# A helical minibinder against a Rap1a immunity protein domain

The site on this Rap1a immunity protein domain-containing protein from Brevundimonas is a largely helical surface of methionines, valines and other hydrophobic residues, interspersed with polar and charged groups. A binder has to cover the greasy parts closely while leaving the polar groups with either water or a partner. All structures and binding effects described here are predicted by computation, and none has been measured.

Target sequence: MSSLISSLIMAASLSVSSPTIALQDPVSQADRNDLECIALFALMASDPAEQVSGSVGMVYYLGRLEGRNPGTDQVRRFYTWASTYTDAEIGAMIERAAPRCGREMQTLGNTMITVGREMSQGS

Starting binder, 92 residues: SLSLEEFIEAMRQDLELIFKILLDHMSDDSVRDAAREVGLDAENKEEALAAFARALKNDGDRAIRFFDAAFTRLLKDDPQGYADFAEEVFLN

Predicted complex (target, then binder):
């Protein structure tokens, strides 16, 4: 569990320390699915009412990208990818992806809650 | 509409926000111990947040290790607090 947060921080820190453009294979379906979730949560993070949920979701999916593509500047990769689409295209992607992204984040959150509660009870 | 540099700065601010929420679930003693594990001086949550913010800009590896150390200590020292943190950030 703690390794997920470490992956989130690592992705953000790598983008700060490296100007190198990420040169990876064509975007896989798994990477596209995660990039779409990052777009959703980045939009949410820009809204003060949703900033916490958006921030956690965005960094989580950046961590998933890092796990599959270690050493790549994932923040720059996302930024470059998103810039190839119009705002309307991004909006449509977000609408289609939101149910999946929400389910995955809820599953992660429920897992962390369960682990914490079981450990506090000595399971 | 954001430049890459503006986006990176927004990411840092988001990480600072998440870290502040994590610290709010921790005791000052646990925070101090986590900081010391990664070679930082912070006696309380306010100092820890400031140290984390500086590390995000200047020493990203240390920022990663500090967040990980803090998160790990919360789970170890106060698993209910860990669950409360997860509930706060995931189940709004």
């Amino acid at each position: 569990m703690s390794s997920l947060i470490s992956s989130l921080i690592m992705a953000a820190s790598l983008s700060v320390s490296s100007p190198t453009i990420a040169l990876q294979d064509p975007v896989s379906q798994a990477d596209r699915n995660d990039l779409e979730c990052i777009a959703l949560f980045a939009l949410m993070a820009s809204d003060p009412a949703e900033q916490v949920s958006g921030s956690v979701g965005m960094v989580y999916y950046l961590g998933r990208l890092e796990g599959r593509n270690p050493g790549t500047d994932q923040v720059r990769r996302f930024y470059t990818w998103a810039s190839t689409y119009t705002d309307a295209e991004i909006g449509a992607m977000i609408e289609r992806a939101a149910p999946r992204c929400g389910r995955e984040m809820q599953t992660l959150g429920n897992t962390m809650i369960t682990v914490g509660r079981e450990m506090s009870q000595g399971s | 509409s954001l430049s890459l540099e503006e986006f990176i700065e927004a990411m840092r601010q988001d990480l600072e926000l998440i870290f502040k929420i994590l610290l709010d679930h921790m005791s000052d003693d646990s925070v101090r111990d986590a900081a010391r594990e990664v070679g930082l001086d912070a006696e309380n949550k306010e100092e820890a947040l400031a140290a984390f913010a500086r590390a995000l800009k200047n020493d990203g590896d240390r920022a990663i290790r500090f967040f990980d150390a803090a998160f790990t200590r919360l789970l170890k020292d106060d698993p209910q607090g860990y669950a409360d943190f997860a509930e706060e950030v995931f189940l709004n």

At the start, binder helix 1 runs along target residues from Q51 to L62 and from V75 to Y79. Helix 5 covers the target stretch from M105 to S120, with help from helix 4. Each candidate is made from the best design so far, the template, and compared with it.

## Helix 5 and the surface around target M112

The first candidate changes A to L at position 86, and computed binding goes down sharply. The alanine rests against target M112. Leucine reaches target I113 as well, but binder A83 loses I113, and binder P79 loses target G116 and M119. The larger side chain probably props helix 5 away from the surface, and the template keeps its alanine.

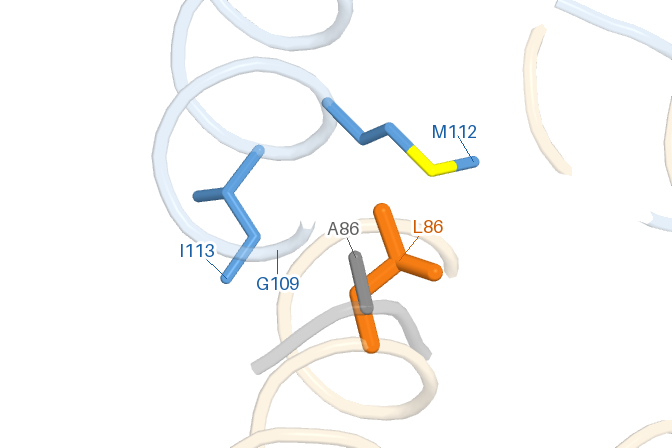
A to L at position 86 beside target G109, M112 and I113, with the old side chain gray, the new one orange and target residues blue. The close-ups each come from a single predicted structure, whose polar contacts are dashed; the text counts only contacts that most of the models share.

With Y to T at position 82, computed binding goes up, and this candidate becomes the template. Tyrosine lies against target M112, which threonine only grazes. The binder also shifts: its M11 gains target F78, and its D14 trades one hydrogen bond with target S55 for another involving backbone. The benefit may come from this reseating, since the local contact alone does not explain it.

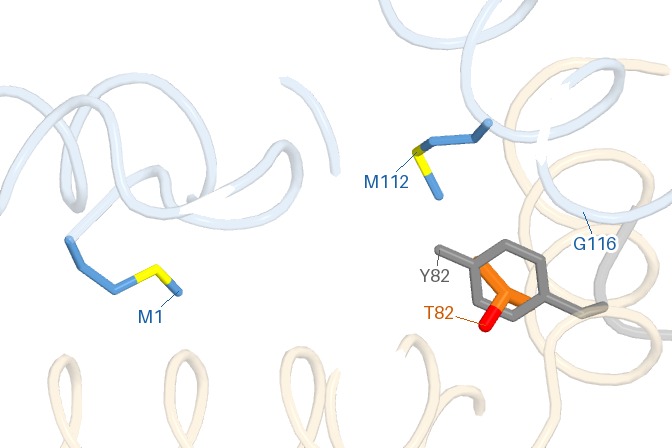
Y to T at position 82, with target M1, M112 and G116.

## Helices 4 and 1 near target M58 and L62

Changing I to R at position 64 sends computed binding far down. In the template, the isoleucine sits against target L62 and E66. Arginine meets target I9 instead, and the binder shifts again. Although E66 could offer a salt bridge, a long charged side chain seems a poor substitute for hydrophobic cover over L62. Isoleucine stays.

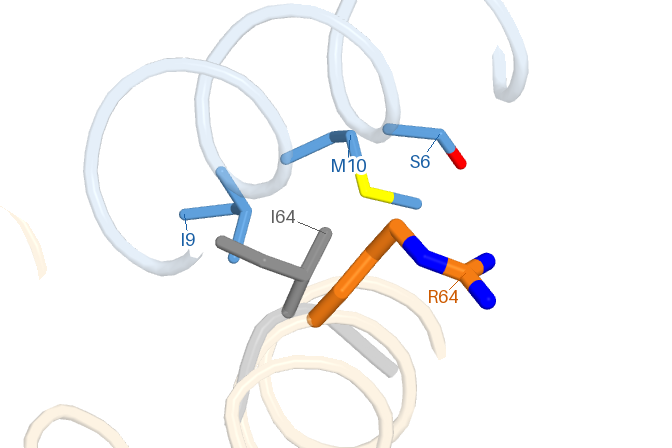
I to R at position 64, with the old binder laid onto the new pose and target S6, I9 and M10 drawn.

The next candidate has M to W at position 11, and computed binding falls steeply. Methionine nestles among target M58, V75 and F78, whereas the tryptophan variant cannot be placed reliably on the target. A rigid double ring is probably too large for a space that suits a flexible chain, and the mutation is dropped.

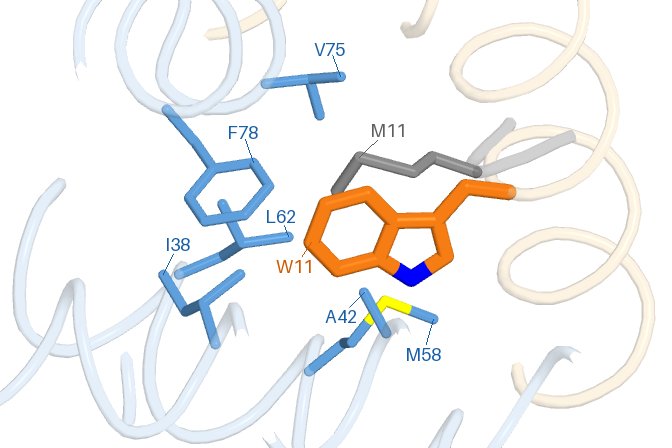
M to W at position 11, laid onto the earlier design's pose, among target I38, A42, M58, L62, V75 and F78.

## Helix 5 over target I113 and G116

Two mutations come together, A to L at position 83 and E to R at position 88. Computed binding goes down a long way, so neither is kept. Binder A83 lies against target I113 and G116, and binder E88 just brushes target V52; the variant has no dependable docked arrangement. Crowding at 83 is plausible, but its effect cannot be separated from the charge reversal.

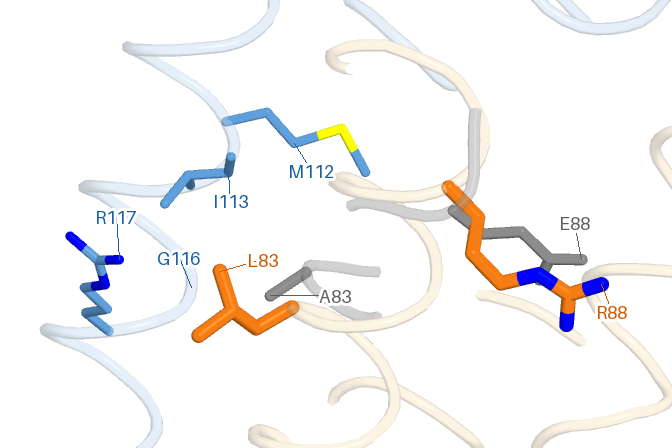
A to L at position 83 and E to R at position 88, with target M112, I113, G116 and R117.

## The target loop at G71 and the adjoining helices

D to S at position 61 raises computed binding and gives a new template. Aspartate hydrogen bonds to the backbone of target G71, but holds its negative charge near target E66. Serine keeps the backbone bond and makes a hydrogen bond to E66, which likely turns a repulsion into an attraction. Binder I8 also picks up target V75.

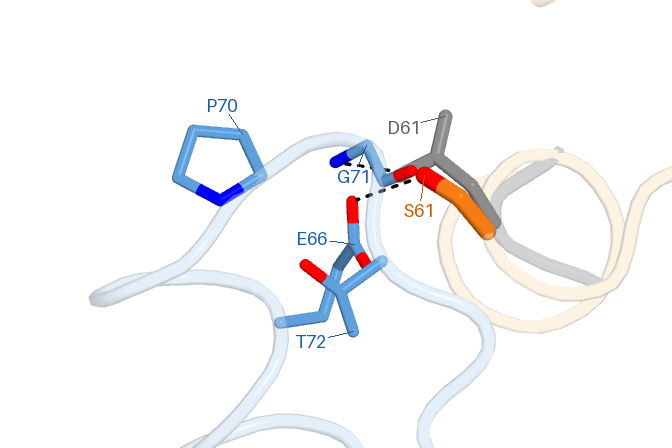
D to S at position 61, with target E66, P70, G71 and T72.

Pairing I to V at position 18 with F to L at position 71 leaves computed binding about level, and the template stands. Valine retains target S55 and V56 but no longer reaches V59. Leucine touches target M112 as phenylalanine does, and binder L75 gains target M119. Both mutations may be harmless, or their effects may cancel.

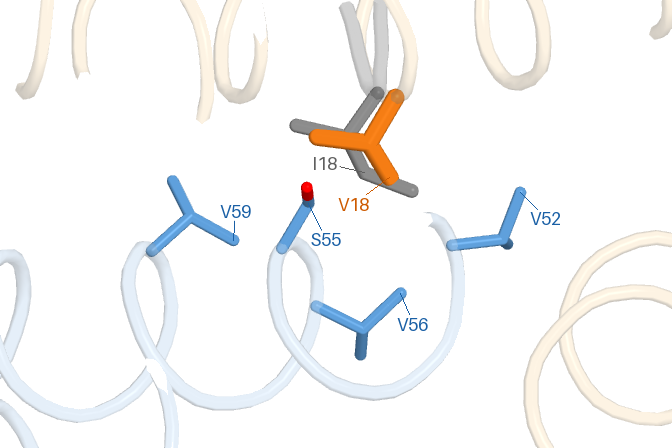
I to V at position 18, with target V52, S55, V56 and V59.

After S to T at position 61, computed binding drops heavily, so serine remains. Threonine still hydrogen bonds to target E66, but also presses against it, and its backbone partner changes from target G71 to T72. The extra methyl group may fit badly beside the loop, though these modest changes hardly explain so large a loss.

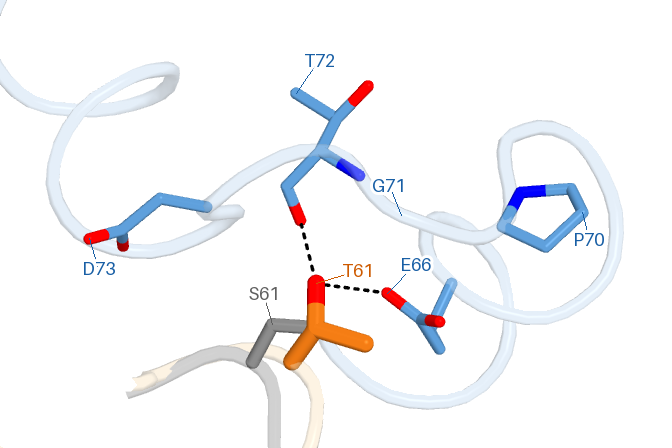
S to T at position 61, with target E66 and residues P70 to D73.

The candidate with R to M at position 12 and F to Q at position 67 shows essentially unchanged computed binding and is set aside. Methionine removes a positive charge near target R76 but makes little contact there. Glutamine meets target V59, as phenylalanine does, while binder D14 loses its backbone hydrogen bond with target S55. Any relief of repulsion brings no net gain in this pairing.

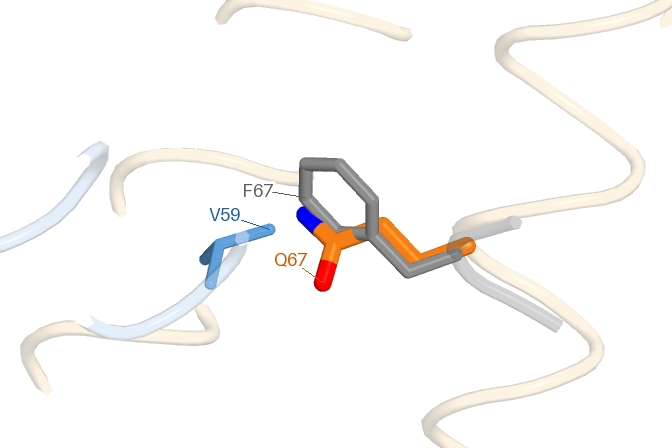
F to Q at position 67, with target V59.

Combining S to Q at position 61 with A to Y at position 86 takes computed binding down severely, and both are discarded. In the template, serine bonds to target E66 and G71, and alanine fits against target M112 and I113. The variant yields no trustworthy placement. Either mutation could be responsible, since both add bulk where a larger residue has already fared poorly.

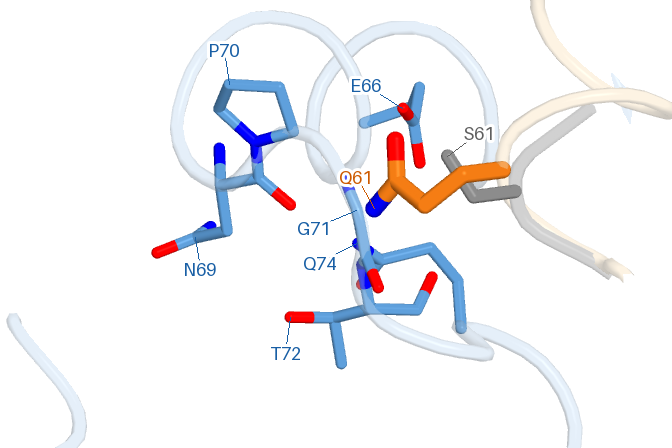
S to Q at position 61, laid onto the earlier design's pose, near target E66, P70, G71 and T72.

## The edges of the interface

For D to W at position 84, computed binding holds steady. Aspartate forms a salt bridge with target R117, and tryptophan finds no lasting target contact. That bridge appears to be worth little, as is common for ion pairs exposed to water. The template keeps aspartate.

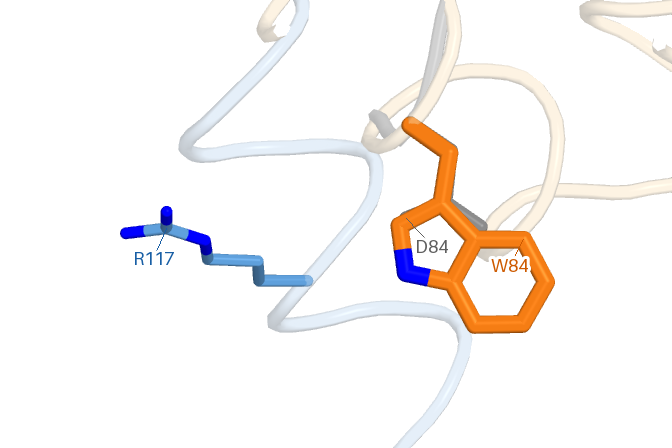
D to W at position 84, with target R117.

L to Y at position 4 makes no appreciable difference to computed binding and is not carried forward. Both side chains lean on target Y79, and binder I8 loses its contact with target R76. The aromatic ring seems to offer no net advantage over leucine.

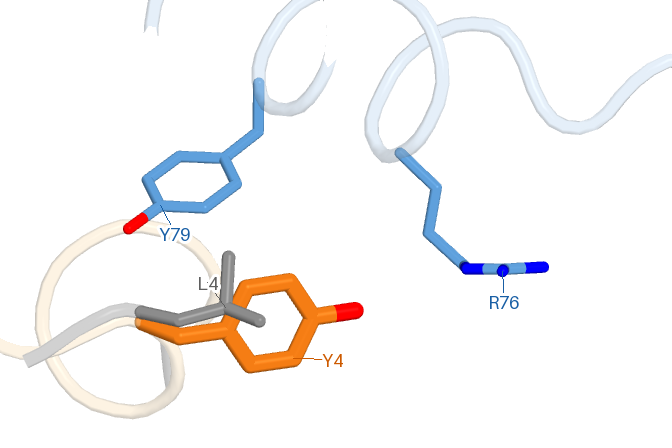
L to Y at position 4, with target R76 and Y79.

At the other end of helix 1, I to L at position 21 leaves computed binding much as it is. Either isomer touches target V52, which suggests that this hydrophobic contact is insensitive to where the side chain branches. Isoleucine is retained.

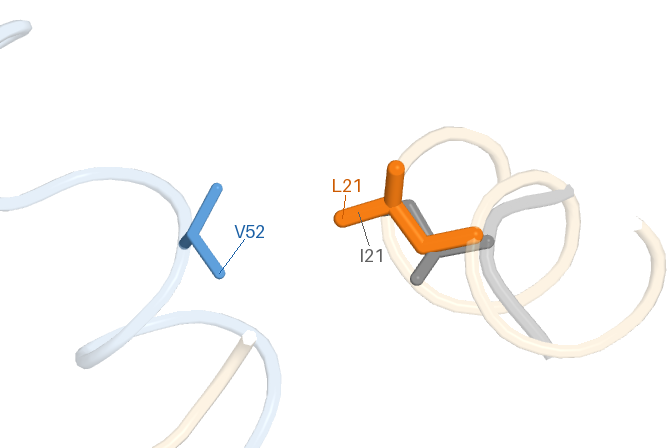
I to L at position 21, with target V52.

With Q to S at position 80, computed binding is again about the same, and the template is unchanged. Glutamine lies against target S120, whereas serine hydrogen bonds to target R117. The new bonding may do little more than replace bonds to water.

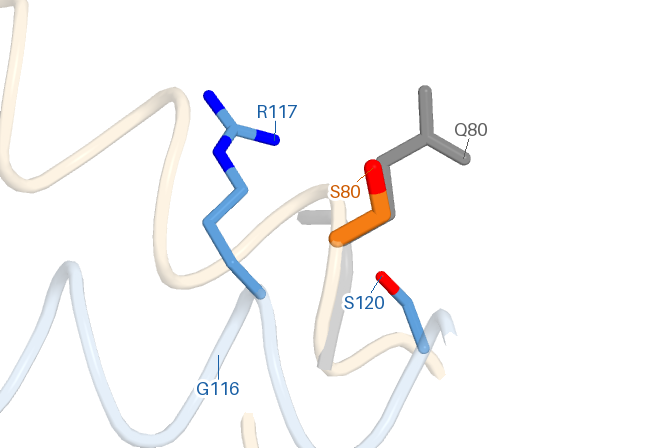
Q to S at position 80, with target G116, R117 and S120.

## The patches at target Y79 and M112

Another candidate joins F to K at position 7 with F to L at position 71. Computed binding goes up, and both enter the template. Lysine gives up phenylalanine's contact with target F78 but stays against Y79, presumably through its aliphatic stem. Leucine keeps target M112, binder M11 gains target Y79, and binder L75 gains target M119. Removing the rings may let neighbours settle closer, but neither mutation is tested alone, so the credit belongs to the pair.

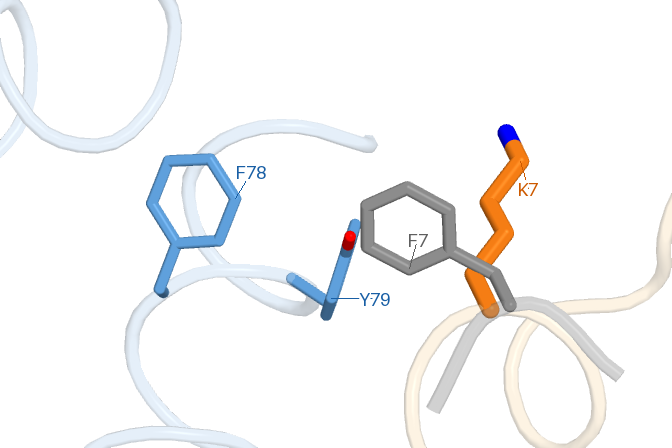
F to K at position 7, with target F78 and Y79.

I to M at position 8, together with T to Y at position 82, has no clear effect on computed binding, so neither is adopted. Methionine touches target V75, R76 and Y79, just as isoleucine does. The restored tyrosine regains target M112, while binder A83 loses target I113. Threonine's earlier advantage may depend on the surrounding design, or the methionine may offset its loss.

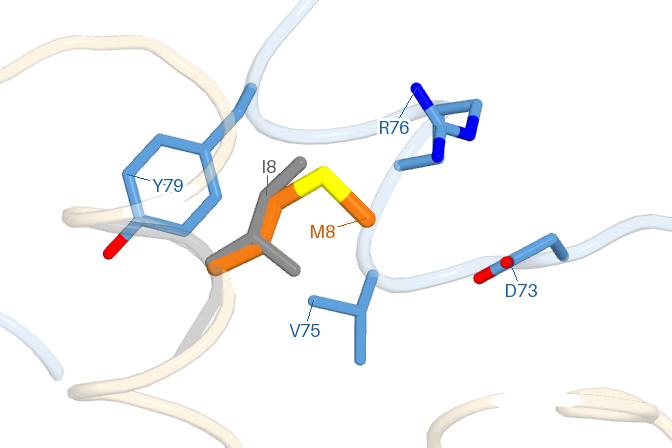
I to M at position 8, with target D73, V75, R76 and Y79.

## The whole interface

The best design carries F to K at position 7, D to S at position 61, F to L at position 71 and Y to T at position 82. Its computed binding is far above that of the start, and its interface is predicted with confidence.

Final sequence: SLSLEEKIEAMRQDLELIFKILLDHMSDDSVRDAAREVGLDAENKEEALAAFARALKNDGSRAIRFFDAALTRLLKDDPQGTADFAEEVFLN

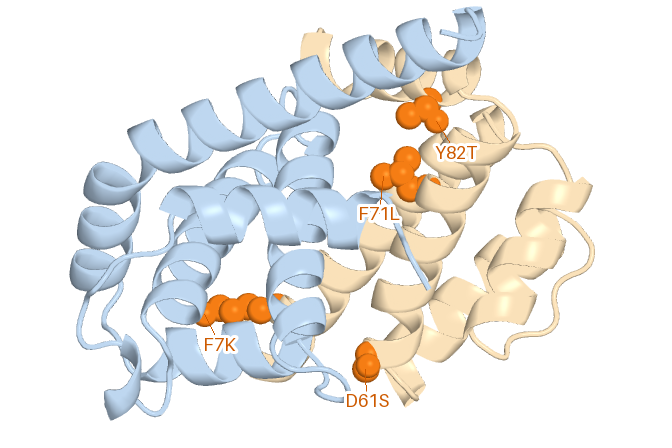
The whole final complex, with the target pale blue, the binder pale orange and side chains that differ from the start as orange spheres.

The predictions favor a closely fitted hydrophobic face. Binder M11 supplies a flexible chain among target M58, V75, F78 and Y79, supported along helix 1 by I8, L15 and I18, while binder I64 covers target L62. On helix 5, small residues at 83 and 86 sit close to the target helix, and binder F90 spans target V56, M105, L108, G109 and M112.

Among polar contacts, they favor a small, neutral serine at 61 beside target E66 and G71. Binder E5, R65 and E87 form modelled salt bridges with target R76, E66 and R117, respectively, though their worth is untested. Binder positions 4, 21, 80 and 84 tolerate the substitutions tried. The changes to avoid are tryptophan at 11, arginine at 64, added bulk at 86 and possibly 83, and a negative charge or a larger side chain at 61.